The target was flavodoxin: MKTAVIYWSGTGNTEAMANAVAEGSGVTAVQVSSFEGDVSEFDALALGCPAMGAEELEDTEFEPFFSGIEGKISGKKIALFGSYDWGDGEWMRLWAERVKSAGAEIVNGEGLIANNTPDDEAIAKCRELGKKLV

The starting nanobody, numbered sequentially along its chain, was: EVQLVESGGGLVQPGRSLTLSCAASGSTFDNSINGWYRQAPGKQRELVAAIVKDRTKYADSVKGRFTISRDNAKNSIYLQMNSLRPEDTALYYCARGRYSISYMEYWGQGTQVTVSS

Folding the sequences together gives this model.
């Protein structure tokens, strides 16, 4: 199963999660701004984006990327992850609904979230999530 | 460049009210997090209140007494402080960011609030 881990991170918290997921999948996490591939080449995607203040995906790089691939993810296995310091995970719930509506399978149900700096338990969960994508 | 200028600080008696204002320039408030922080002498700077769109968050020590609000047309953020206590004495800062209340990108220079008899 060919897997990509693609993320955006402003403060480094989501980046730490992305690196742990990629470790579990045996790949290297790629910042969304550096991703030049075609997502149709991958069987599974792990996608990471923190909650922005308005419970939205990051709007300058990540939202354009995700909107551009929504029509290409039907039938794929998708893992979602990200950090927040505000709210109770609403951005992830809304994001998961978009993924489901696009016809993809979310392997981690509700997405994996961490409040602020991910602790050791959150990092271990990210590694386990990455193992599910291989 | 975003600039934030606080006003409305001063010396007030315990139990009284004060309104702080923060005028922003350089960009609009649409999806930005805006907040008030305070720092008392010898203490770390702490969150007082934050607002984004119609969502608010307050420090436990000020819940029920302070209200944050914004006026997008004036590009301004307000902190209404009621039932002031000596413990509220601090330098109050307006701050703005896109990502997180823990990592605000722009800060004002602060306005002093002193609550004393």

All structures and binding outcomes described here were predicted by computation, and none was measured.

## Variant 1

The nanobody received F29P in CDR1, K53R and R55K in CDR2, and Y99L in CDR3. The starting design had no reliable pose, so the old residues' contacts were unknown. Predicted affinity increased, and this variant became the parent sequence. R53 and K55 formed salt bridges with target E56 and E90, respectively, L99 rested against target W8, G10 and M52, and P29 made no consistent contact. Charge pairing and hydrophobic packing may both have helped, but no mutation could be credited alone.

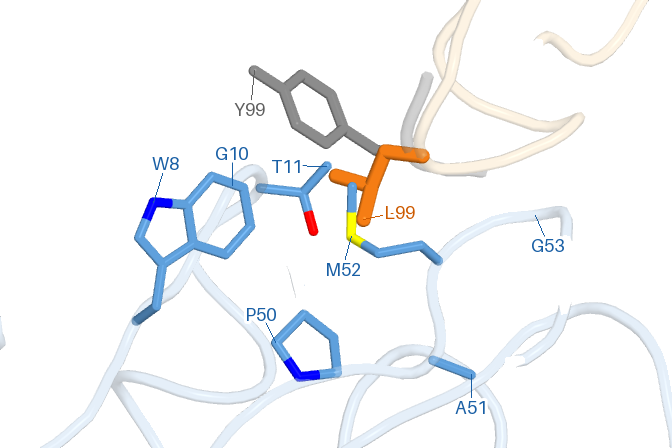
Y99L near target W8, G10 and M52, with the old side chain gray, the new one orange and target residues blue. Only one of the repeated predictions is pictured each time, with dashes for its possible hydrogen bonds; the discussion ignores those that don't recur across predictions.

## Variant 2

I51T, R53Y, L99K and S102K were combined. I51 had grazed target W86, R53 had paired with target E56, L99 had lain against target W8, G10 and M52, and S102 had made a backbone hydrogen bond to target D85. The predicted loss was large, and the parent sequence was kept. No convincing pose remained, perhaps because a salt bridge and a hydrophobic side chain were removed together.

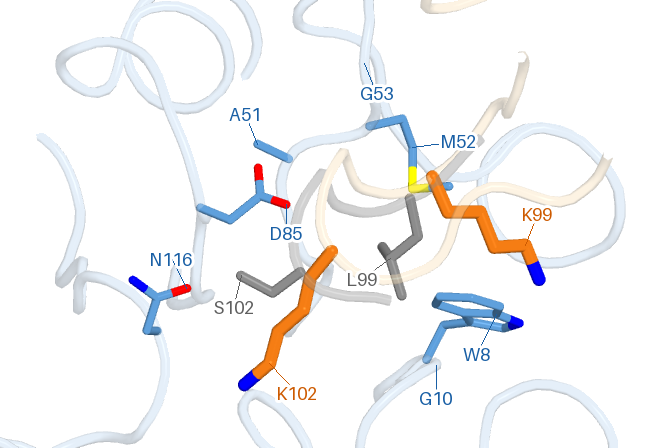
L99K and S102K with target W8, M52, D85 and N116.

## Variant 3

I101V shortened a CDR3 residue that packed against target W86 and hydrogen-bonded through its backbone to target D85. Predicted affinity was essentially unchanged, and the mutation was not adopted. Valine preserved both interactions, while binder S100 gained packing against target D85. Isoleucine's extra methyl group appeared dispensable.

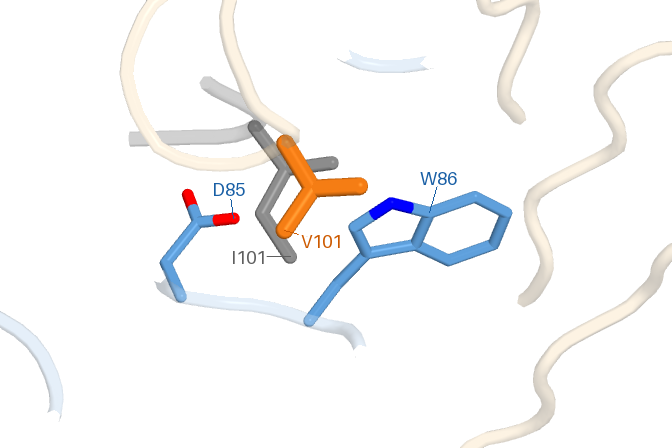
I101V beside target D85 and W86.

## Variant 4

L99S put a small polar residue where leucine had touched target W8, G10 and M52. The variant was predicted to bind about as well as the parent sequence, which stayed in place. Serine still touched target M52, suggesting that leucine's wider reach contributed little.

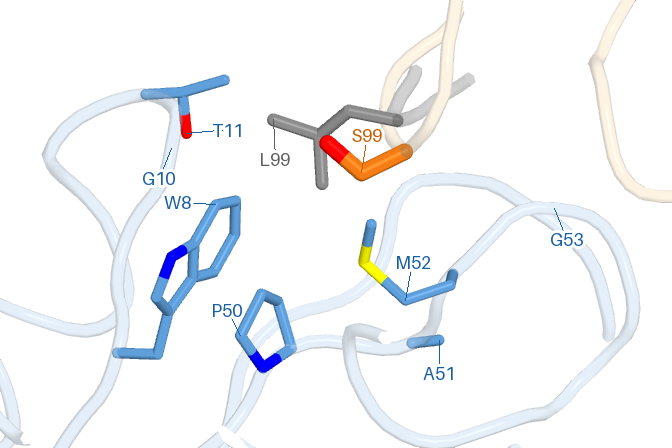
L99S near target W8, G10 and M52.

## Variant 5

This variant carried I51P, L99V, S102K and Y103T. On the target, I51 had brushed W86, L99 had contacted W8, G10 and M52, the S102 backbone had bonded to D85, and Y103 had leaned on T11. The modelled interface deteriorated sharply, and the set was dropped. The nanobody could no longer be placed reliably. Proline may have distorted the strand leading into CDR2, though the CDR3 mutations could also have been responsible.

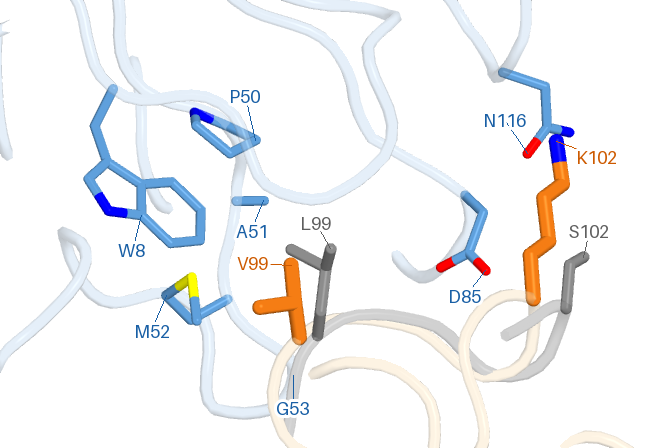
L99V and S102K overlaid on the parent's pose, with target W8, M52 and D85.

## Variant 6

S100G removed a CDR3 side chain that hydrogen-bonded to target D85. The modelled interface improved, making this the new parent sequence. Glycine only skimmed target D85 and W86, but binder Y103 gained hydrogen bonds to target N13 and N116 and packing against target D85. Glycine's small size and backbone freedom probably let the loop settle more favorably, outweighing the lost bond.

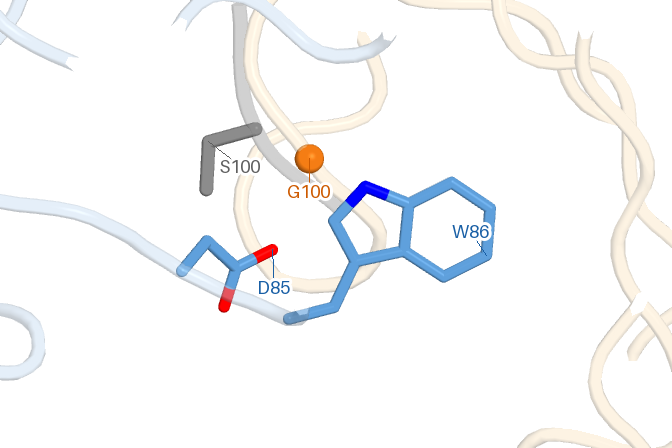
S100G beside target D85 and W86.

## Variant 7

N31Y replaced a CDR1 residue hydrogen-bonded to target D59, and R53H replaced the salt-bridge partner of target E56. Predicted affinity decreased steeply, so neither was kept. There was no dependable pose to inspect. A bulky tyrosine and a mostly uncharged histidine could each have suited this acidic stretch poorly.

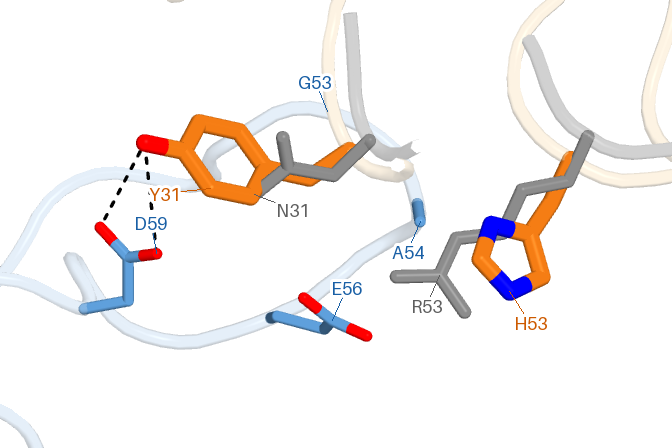
N31Y and R53H near target E56 and D59.

## Variant 8

R53E reversed the charge facing target E56, while I101V trimmed the residue contacting target D85 and W86. The pair was predicted to bind far worse and was discarded. No credible pose emerged. Because I101V alone had been neutral in an earlier parent sequence, the likelier cause was R53E, which would turn attraction to target E56 into repulsion.

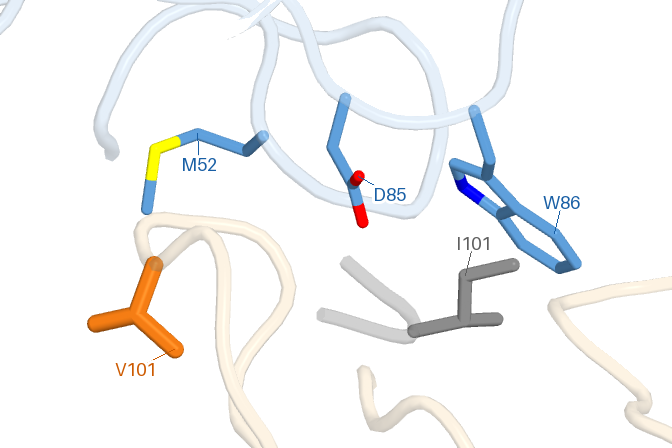
I101V overlaid on the parent's pose, with target M52, D85 and W86.

## Variant 9

I101E introduced an acid where isoleucine had packed against target W86 and made a backbone hydrogen bond to target D85. A large predicted loss followed, and isoleucine stayed. This mutation alone left the complex without a well-defined pose. Since valine had been tolerated, the position seemed to need a hydrophobic side chain; a carboxylate would be costly to bury, especially near target D85.

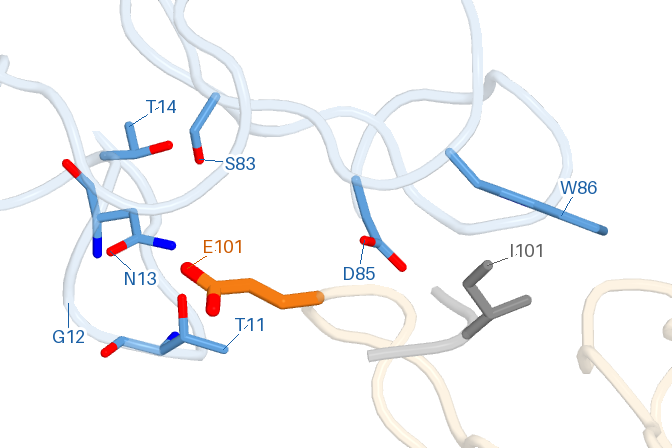
I101E overlaid on the parent's pose, with target N13, D85 and W86.

## Variant 10

CDR3 received R98L, L99S, S102T and Y103H. R98 and L99 had both touched target M52 and bonded backbone to backbone with target G53, and R98 had paired with target E58. S102 had hydrogen-bonded to target D85, and Y103 had contacted target T11, N13, D85 and N116. Predicted affinity decreased greatly, leaving the parent sequence as it was. The pose became uncertain. L99S had earlier been tolerated alone, so suspicion fell on the other mutations or the combination.

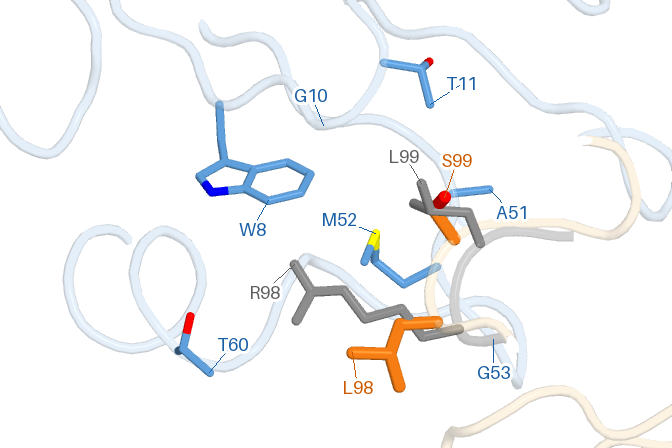
R98L and L99S near target W8, M52 and G53.

## Variant 11

S102Q lengthened a residue that hydrogen-bonded to target D85 through both backbone and side chain. The variant was predicted to bind worse and was set aside. Glutamine kept the backbone bond and lay against target D85, but the side-chain bond vanished, as did the packing of binder Y103 against target N116. Serine's short hydroxyl side chain probably matched the distance to the carboxylate better.

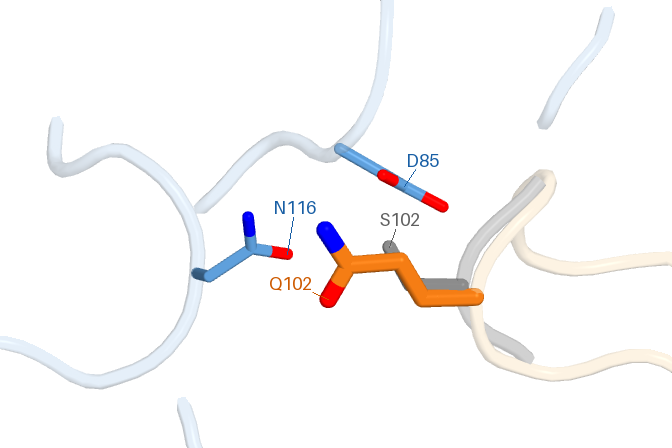
S102Q beside target D85 and N116.

## Variant 12

N31Q, A50V, R53L and I101L were made together. N31 had bonded to target D59, R53 to target E56 and the I101 backbone to target D85, while A50 and I101 had packed against target W86. The modelled interface deteriorated severely, and none was carried forward. No trustworthy pose was found. The missing positive charge and crowding around target W86 were both plausible causes.

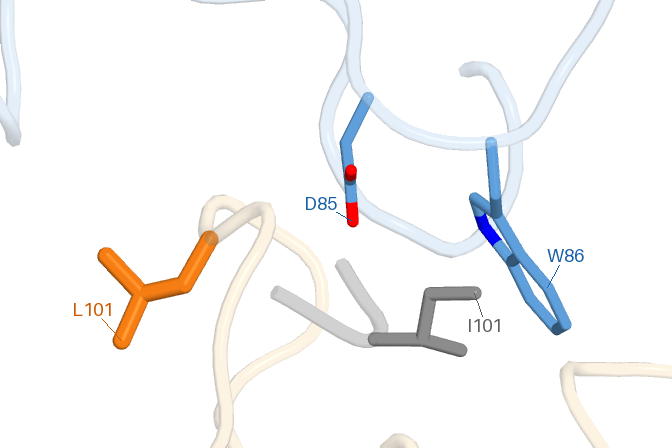
I101L overlaid on the parent's pose, with target D85 and W86.

## Variant 13

T56I altered a CDR2 residue with no consistent target contact. It brought a predicted gain and joined the parent sequence. Isoleucine made no lasting contact either, and binder V52 lost its packing against target G53. The contacts did not explain the improvement.

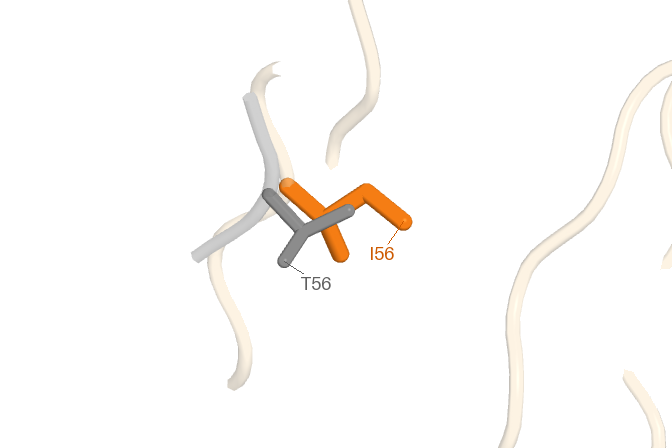
T56I, with no target residue near enough to be drawn.

## Variant 14

The mutations were R53K, L99D, S102D and Y103F. On the target, R53 had paired with E56, L99 had contacted W8, G10, M52 and G53, S102 had bonded to D85, and Y103 had engaged T11, N13, D85 and N116. Predicted affinity decreased sharply, and the parent sequence was retained. The complex had no reliable arrangement. The new aspartates may have been repelled by the acidic site, and phenylalanine lacked tyrosine's hydrogen-bonding hydroxyl, but these effects were not separated.

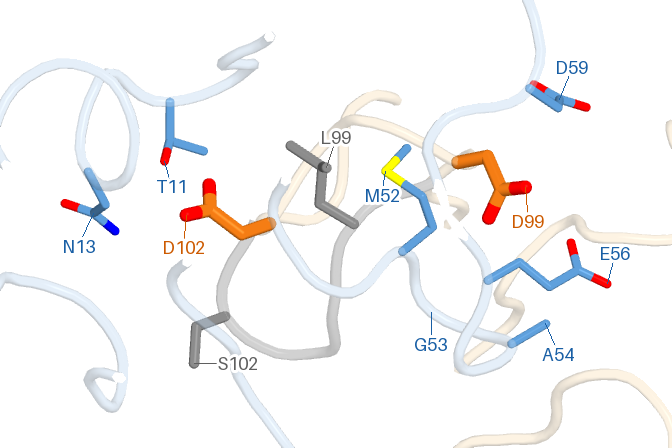
L99D and S102D overlaid on the parent's pose, with target N13, M52, E56 and D59.

## Variant 15

N34M changed a CDR1 residue without a stable target contact, and K57R changed a CDR2 residue resting on target W86. The variant was predicted to bind better and became the parent sequence. R57 kept that packing and added a hydrogen bond to the backbone of target W86, while binder N31 gained one to target E56. M34 found no regular partner. Arginine's flat guanidinium group can both pack and donate hydrogen bonds, which may have helped, although an indirect effect of N34M remained possible.

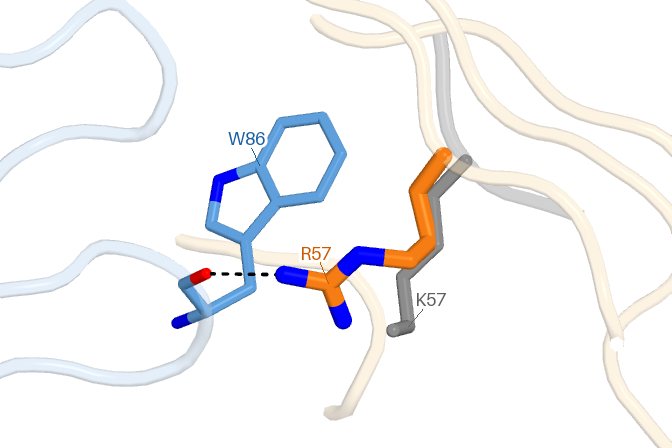
K57R beside target W86.

## Variant 16

G100E placed an acidic side chain where glycine had lightly touched target D85 and W86. The result was a large predicted loss, so glycine was kept. No clear pose survived. With glycine favored over serine and strongly over glutamate, the position probably had little room, and repulsion from target D85 may have added to the cost.

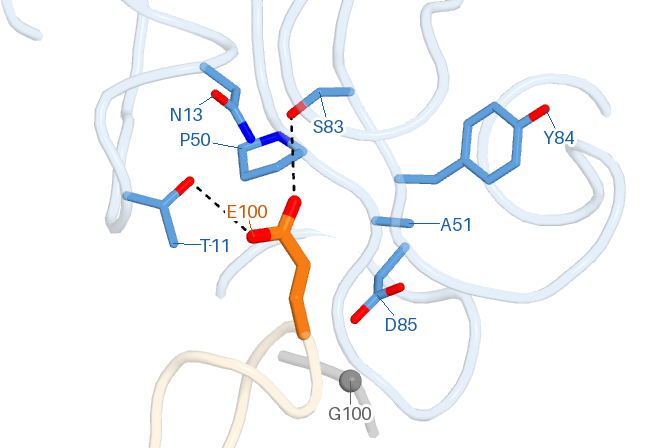
G100E near target T11, N13, Y84 and D85.

## Variant 17

V52M, R53V, R98K and I101L were combined. V52 had packed against target A54 and W86, and R53 had paired with target E56. R98 had contacted target M52 and G53 and formed salt bridges with target E58 and D59, while I101 had engaged target D85 and W86. This set was predicted to bind much worse and was not adopted. The nanobody's placement became unreliable, possibly through weaker charge pairing and altered packing around target W86.

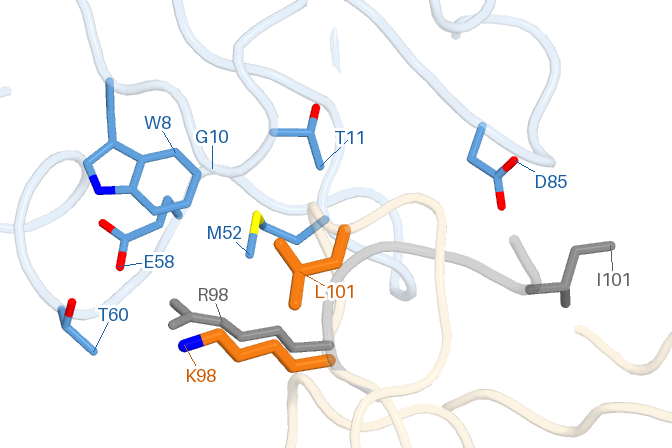
R98K and I101L overlaid on the parent's pose, with target M52, E58 and D85.

## Final design

The best design was variant 15: EVQLVESGGGLVQPGRSLTLSCAASGSTPDNSIMGWYRQAPGKQRELVAAIVRDKIRYADSVKGRFTISRDNAKNSIYLQMNSLRPEDTALYYCARGRLGISYMEYWGQGTQVTVSS

It carried F29P, N34M, K53R, R55K, T56I, K57R, Y99L and S100G. Its interface was modelled with confidence, and it was predicted to bind far better than the starting nanobody.

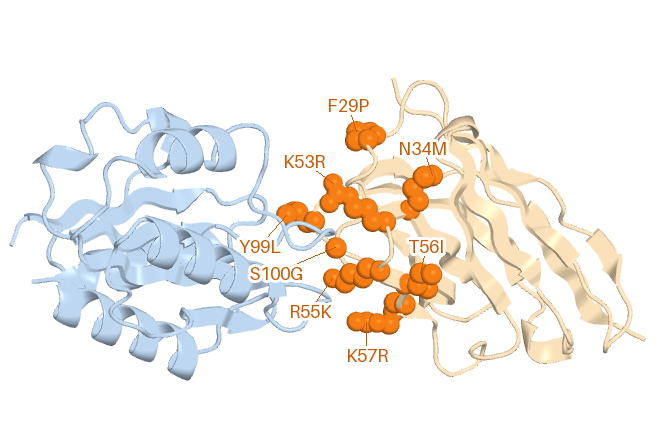
The final complex, with the target pale blue, the binder pale orange and side chains that differ from the start as orange spheres.

## What the target wanted

The predictions favored positive and polar side chains facing the target's acidic loop. In the final model, binder R53 paired with target E56, K55 with target E55, and R98 with target E58 and D59, while N31 hydrogen-bonded to target E56 and D59.

Target W86 was the center of packing, surrounded by binder I33, A50, V52, K55, R57 and I101. Binder position 101 suited isoleucine or valine. Position 99, which touched target M52 and bonded through its backbone to target G53, accepted leucine or serine. Around target D85, the models preferred glycine at binder position 100 and serine at 102, with Y103 reaching target N13 and N116.

The clearest things to avoid were glutamate at binder position 100 or 101 and, less severely, glutamine at 102. Every variant that replaced binder R53 also suffered a large predicted loss, although each carried other mutations too.